The target is the bacterial flagellar export chaperone FliS.

Target sequence: MKQPGPQYLKTMVETASPVRNIVALYEKCLLHLTSARKSLAAGEIACKAESLRKAMDILFYLDKALDGAEPEAAQPLHASYQMILAQLSVANSENSPEALGLAEKWLAGLLEAWQGIAPDGKKTGPGGKYP

Starting nanobody: QLQLVESGGGLVQPGGSLRLSCEASGFTVGRFIMGWYRQAPGKQRELVAVIYGSSLTFYADSVKGRFTISRDNAKNTVYLQMNSLRPEDTAIYYCAATGVRIGTLGAYWGKGTPVTVSS

Predicted complex (target, then binder):
């Protein structure tokens, strides 16, 4: 009935856009964690705290944005953001490189998952179709 | 097109074990956040376990230490190993693939497989 030739392509582009924004936020968050790790190693505690605050602000935003998602689909991401925020709180209050490292590994793993979901605005190979 | 088919449910005694399988077609499980949910009679569907990307996992407190989620990409299948089963684990178990759908985060659901834990 509503079988859109050119509309199919337009719809795929529109549905890919939110994932690109999420990926960009994750990448920025990881850059702030890299800055925090460098500041912590240099003993620059105020700079470390500022970098962690910026990272946590991104995670609060991402968690709040889940209010717009289908509720059951949001549950896995809410759980993961809470785990990362807990580790960043420990990293900040205890100046813990170990807690920072755990947060970095979780965030990198989630970034990998999101990139799998949108393999693809960037792939130019034969696997360009969406699920 | 996109399809998730759960299997492996059934009747089992308390303390027993079951392994649920969720086979996907029309997409690759590694490209989604894959999860198991369950719905007991009269209750809302609840998250049980998740696998994110290649290796990150999460478990609800009610099942941690007893249940294990895993993925076999060659078979395009996600598993839930359920050990030390209790009557309160009785539910219909659903596999779900979480991704972006119609401009928002949404889930694609299987039909469910029933699990009954009873003497």

Every structure and every effect on binding described here comes from computation, not from experiment.

The first trial changes the nanobody's tyrosine 52 to threonine, in CDR2, and predicted binding is sharply reduced. The tyrosine lies against the target's Pro76, Ser80, Trp106 and Leu110 and hydrogen-bonds to the Pro76 backbone. Threonine is probably too short to span that surface, and the variant cannot be placed reliably.

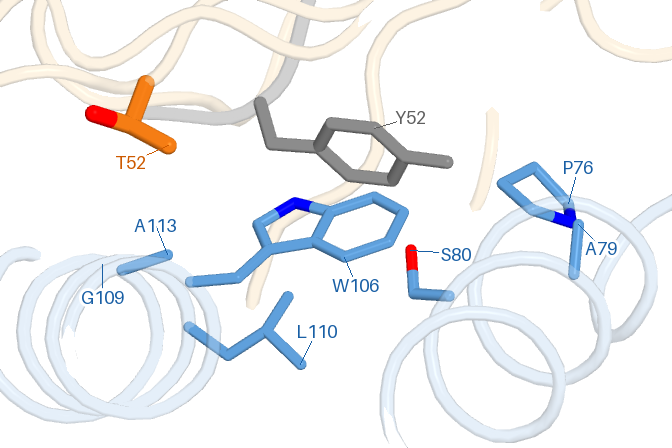
Tyrosine 52 to threonine, with the old side chain gray, the new one orange, and target residues including Pro76 and Trp106 blue. Throughout, dashed lines are the polar contacts of just the one model drawn; the description keeps to bonds found in a majority of the models.

Glycine 30 to serine in CDR1, together with isoleucine 102 to leucine in CDR3, is predicted to be beneficial, making this the current lead. Neither position had a steady contact; now Ser30 grazes the target's Gly116, and the Leu102 backbone hydrogen-bonds to its Asp120. Either edit could be responsible.

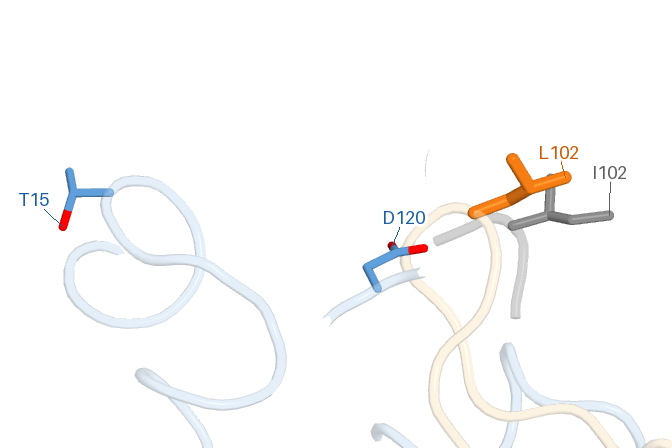
Isoleucine 102 to leucine, with target Thr15 and Asp120.

Glycine 106 to lysine, in CDR3, improves predicted binding and joins the current lead. The glycine only brushes the target's Glu70 and Ala73, whereas lysine forms a salt bridge with Glu70. That pairing may outweigh the backbone hydrogen bond to Glu70 lost by the nanobody's Leu105.

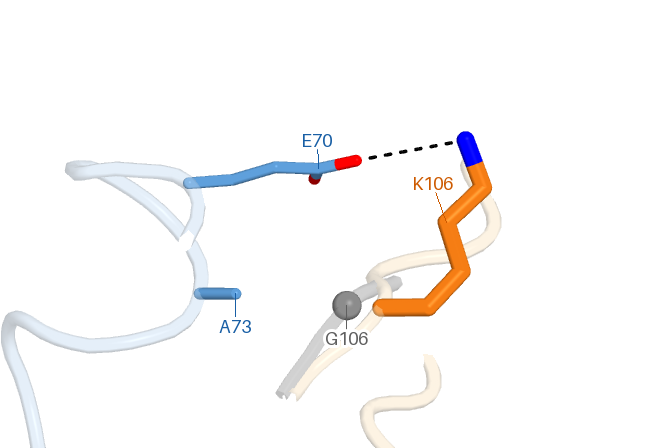
Glycine 106 to lysine, with target Glu70 and Ala73.

The calculation strongly disfavors phenylalanine 58 to asparagine in CDR2 combined with alanine 107 to arginine in CDR3. Asn58 still meets the target's Trp106 but loses its Ala79 and Ser80, while Arg107 trades a hydrogen bond with target Glu70 for one to the Glu72 backbone. Lost ring packing and added bulk could both contribute.

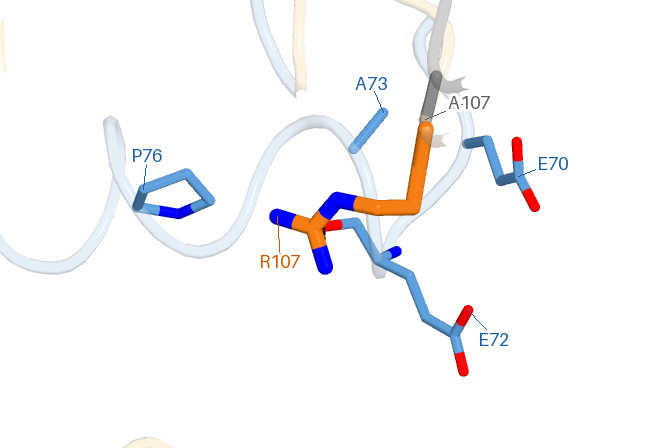
Alanine 107 to arginine, with target Glu70, Glu72 and Ala73.

With valine 100 to asparagine, in CDR3, the nanobody is predicted to bind much more weakly. Valine touches the target's Val19 and Asp120; asparagine sits against Val19 and Trp114, greasy surroundings that probably suit an amide poorly. The nanobody shifts, and its Arg31 loses hydrogen bonds to the target backbone at Ile117 and Ala118.

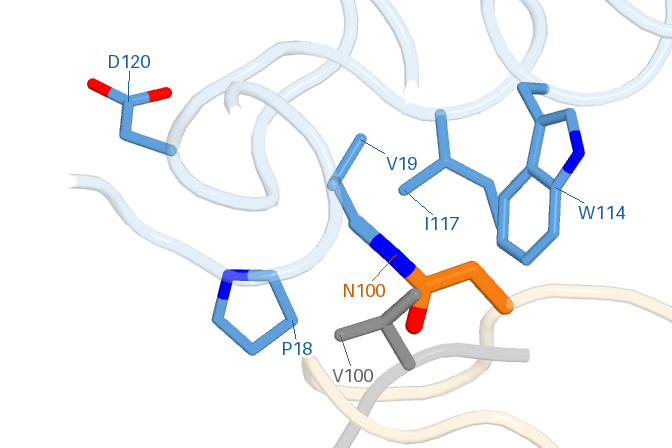
Valine 100 to asparagine, with target Val19, Trp114 and Asp120.

Threonine 98 to valine, in CDR3, is predicted to be neutral and is not kept. These similarly shaped side chains both rest on the target's Ala73, so the hydroxyl seems dispensable.

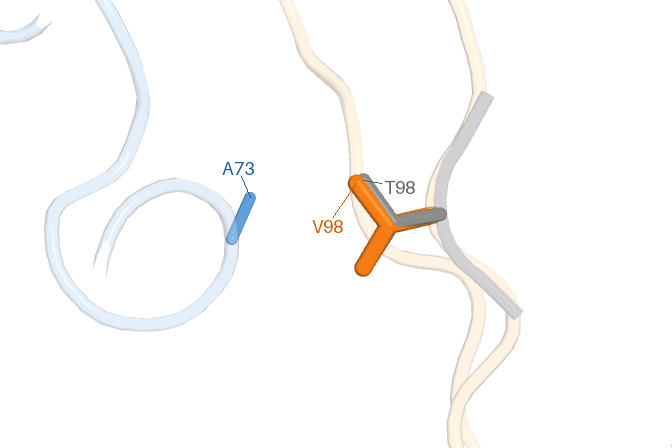
Threonine 98 to valine, with target Ala73.

Changing the nanobody's lysine 106 to tryptophan leaves predicted binding essentially unchanged, and lysine stays. The salt bridge to target Glu70 gives way to packing against target Pro131, suggesting that one kind of contact can stand in for the other.

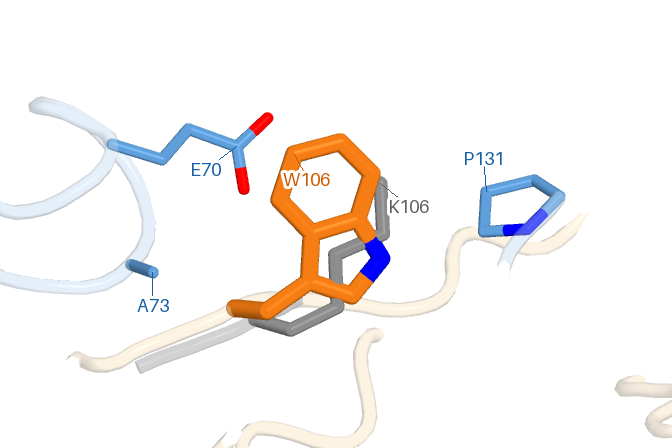
Lysine 106 to tryptophan, with target Glu70 and Pro131.

Pairing tyrosine 52 to valine with valine 100 to isoleucine greatly reduces predicted binding. Of the tyrosine's target partners, Val52 keeps only Leu110, while Ile100 exchanges target Asp120 for Trp114 and the nanobody moves. Given the threonine result at position 52, the missing ring is the likelier cause, though the edits are not separated.

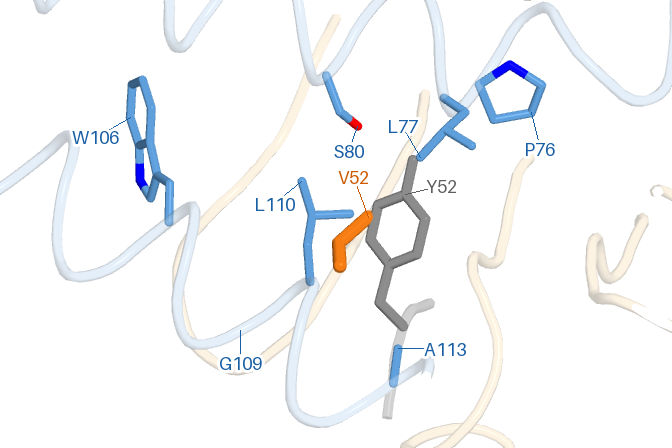
Tyrosine 52 to valine, with target Pro76, Leu77 and Leu110.

Threonine 98 to methionine plus glycine 103 to aspartate, both in CDR3, is predicted to be strongly deleterious. Methionine still touches the target's Ala73, but Asp103 loses the glycine's backbone hydrogen bond to target Asp120 and merely skims Gly68. Repulsion between the aspartates is plausible, as is crowding by methionine.

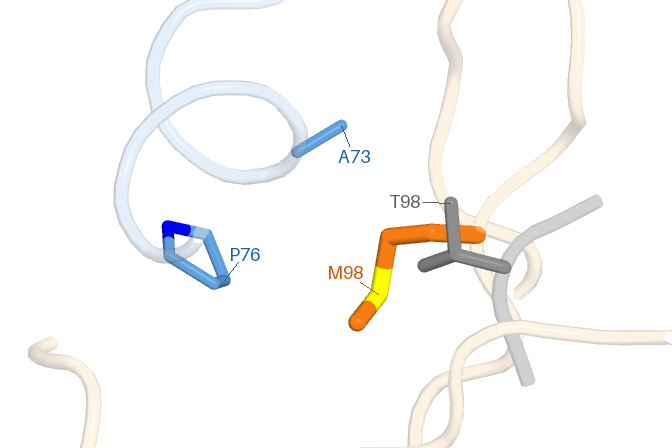
Threonine 98 to methionine, with target Ala73 and Pro76.

Glycine 99 to aspartate, in the same loop, is heavily disfavored by the calculation. Glycine lightly touches the target's Ile117, and aspartate finds no stable partner. The nanobody repositions, its Arg31 and Phe32 leaving target Ala118, so the loop may have no room for a side chain or a charge here.

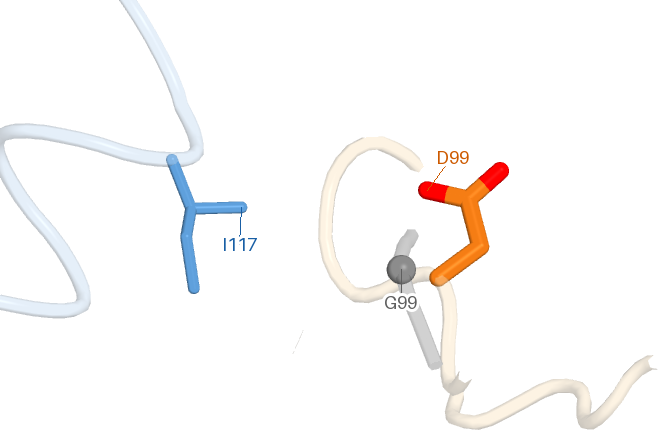
Glycine 99 to aspartate, with target Ile117.

The next trial combines valine 50 to glutamate in CDR2 with leucine 105 to isoleucine in CDR3, and predicted binding falls steeply. In the current lead, Val50 covers the target's Pro76, and Leu105 nestles among its Ala69, Ala73 and Trp114. Burying a charge against proline could be costly, but the variant gives no dependable structure from which to judge either edit.

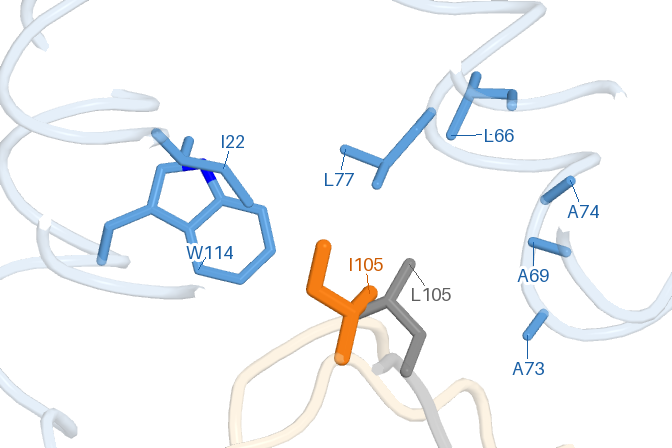
Leucine 105 to isoleucine, with target Ala69, Ala73 and Trp114.

Arginine 101 to tyrosine, in CDR3, makes little difference to predicted binding and is not carried forward. Arginine hardly reaches the target's Asp120 and Gly121, while tyrosine lies against its Gly121 and Tyr130. The added packing brings no evident benefit.

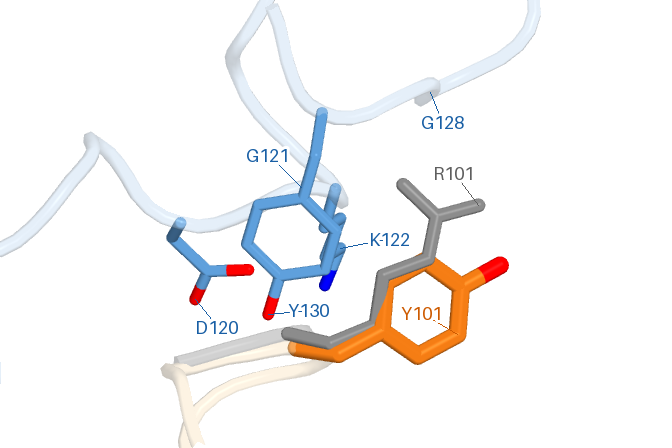
Arginine 101 to tyrosine, with target Gly121 and Tyr130.

Tyrosine 52 to phenylalanine is neutral in the calculation, so the current lead stands. The hydrogen bonds to the target's Ser80 and backbone disappear, but the ring still meets its Pro76, Leu77 and Leu110. Set beside threonine and valine, this suggests that the ring matters much more than the hydroxyl.

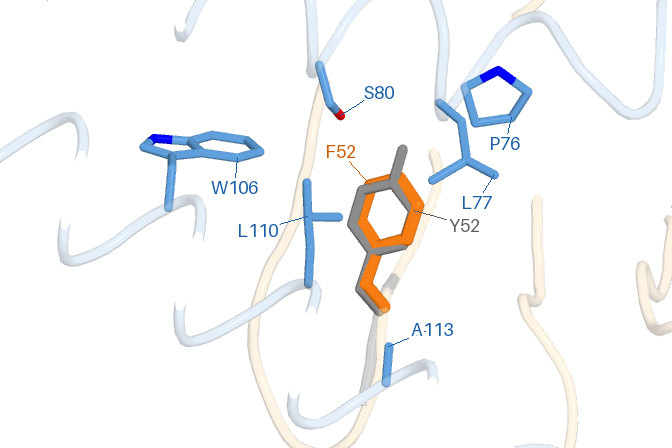
Tyrosine 52 to phenylalanine, with target Pro76, Leu77, Ser80 and Leu110.

After phenylalanine 58 to histidine, the nanobody is predicted to bind more weakly. Histidine retains the target's Ala79 and Trp106 but loses Ser80, and the nanobody's Tyr52 loses its hold on target Leu77. A smaller, more polar ring probably fits this largely nonpolar patch less well.

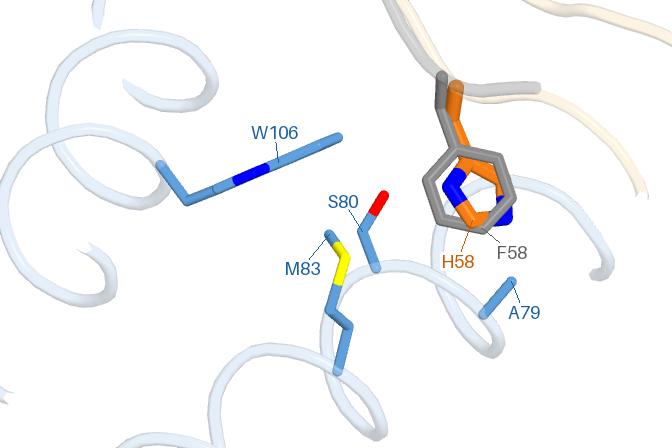
Phenylalanine 58 to histidine, with target Ala79, Ser80 and Trp106.

Alanine 107 to tyrosine is predicted to be highly deleterious. Alanine sits against the target's Ala73, its backbone hydrogen-bonded to target Glu70, and with tyrosine no reliable binding mode emerges. Limited space would explain this and would also fit the earlier variant with arginine here.

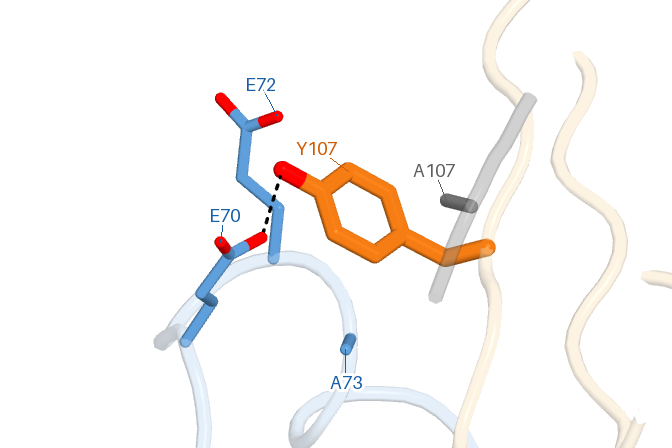
Alanine 107 to tyrosine, with target Glu70, Glu72 and Ala73.

Making valine 100 to leucine alongside leucine 105 to valine reduces predicted binding severely. Position 100 moves from the target's Val19 and Asp120 to its Ala113 and Trp114. The shorter Val105 keeps target Ala73 and gains Leu77 but loses Ala69 and Trp114, and the whole nanobody shifts.

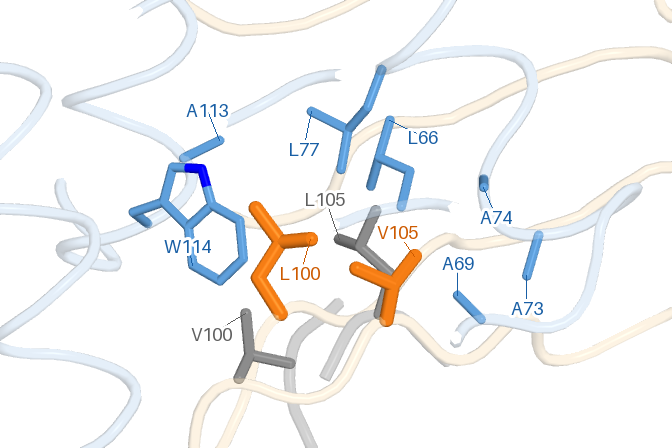
Leucine 105 to valine and valine 100 to leucine, with the old binder overlaid on the new pose near target Ala73, Leu77 and Trp114.

Valine 100 to leucine alone leaves predicted binding about the same, and valine is retained. Leucine keeps the target's Asp120 and swaps Val19 for Trp114. The preceding loss therefore points to Val105, by itself or in combination with Leu100.

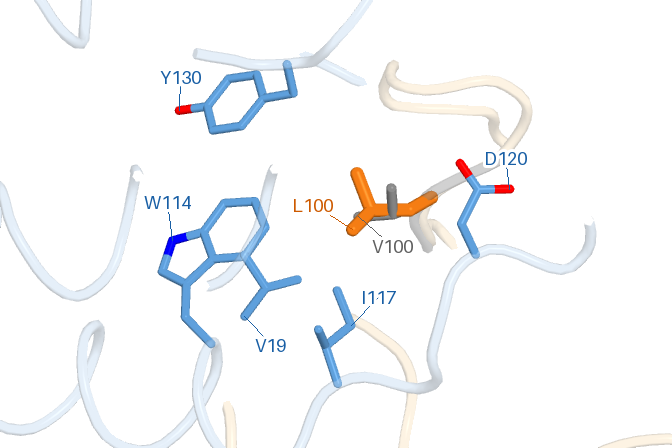
Valine 100 to leucine, with target Val19, Trp114 and Asp120.

Serine 55 to glycine, in CDR2, gives a design that is predicted to bind more tightly and becomes the current lead. Neither residue steadily touches FliS, so direct contacts do not explain the gain. Glycine may let the loop settle differently: the nanobody's Ile33 gains target Pro76 and Leu77, while its Tyr52 picks up target Ala113 and loses Trp106.

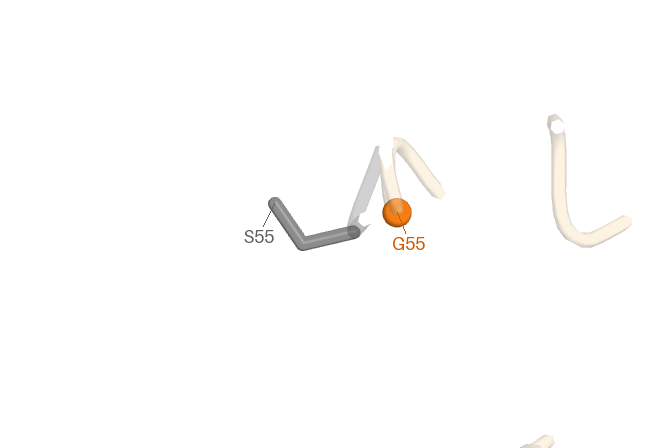
Serine 55 to glycine, with no target residue near enough to draw.

This design is the best overall, predicted to bind far more tightly than the start. It carries glycine 30 to serine, serine 55 to glycine, isoleucine 102 to leucine and glycine 106 to lysine.

Final nanobody: QLQLVESGGGLVQPGGSLRLSCEASGFTVSRFIMGWYRQAPGKQRELVAVIYGSGLTFYADSVKGRFTISRDNAKNTVYLQMNSLRPEDTAIYYCAATGVRLGTLKAYWGKGTPVTVSS

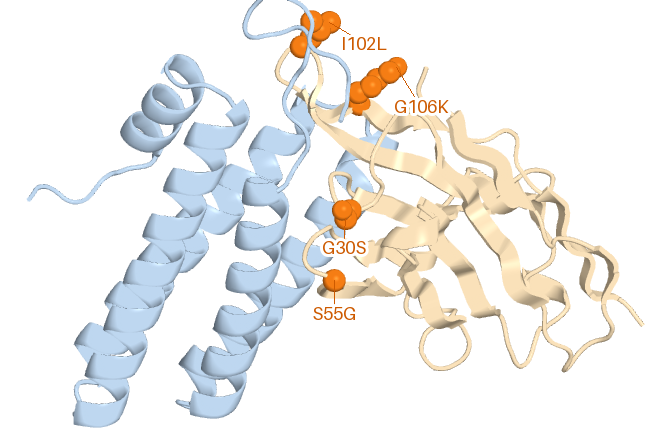
The final complex, with FliS pale blue, the nanobody pale orange, and side chains that differ from the start as orange spheres.

The predictions favor a binder that covers the FliS helices around Pro76, Leu77, Trp106 and Leu110 with nonpolar side chains. On the nanobody, that means an aromatic ring at 52 and phenylalanine at 58, supported by Ile33, Val50 and Leu56, with glycine at 55. In CDR3 they favor threonine or valine at 98, glycine at 99, valine or leucine at 100, alanine at 107 and probably leucine at 105.

Around this core, the favored design pairs its framework Arg45 with target Glu72 and its Lys106 with target Glu70, although tryptophan serves about as well as that lysine. Its backbone at 102 and 103 hydrogen-bonds to target Asp120. The calculations argue against small residues at nanobody position 52, asparagine at 100, bulk at 107 and aspartate at 99, and, less certainly because those edits come in pairs, against acidic residues at 50 and 103.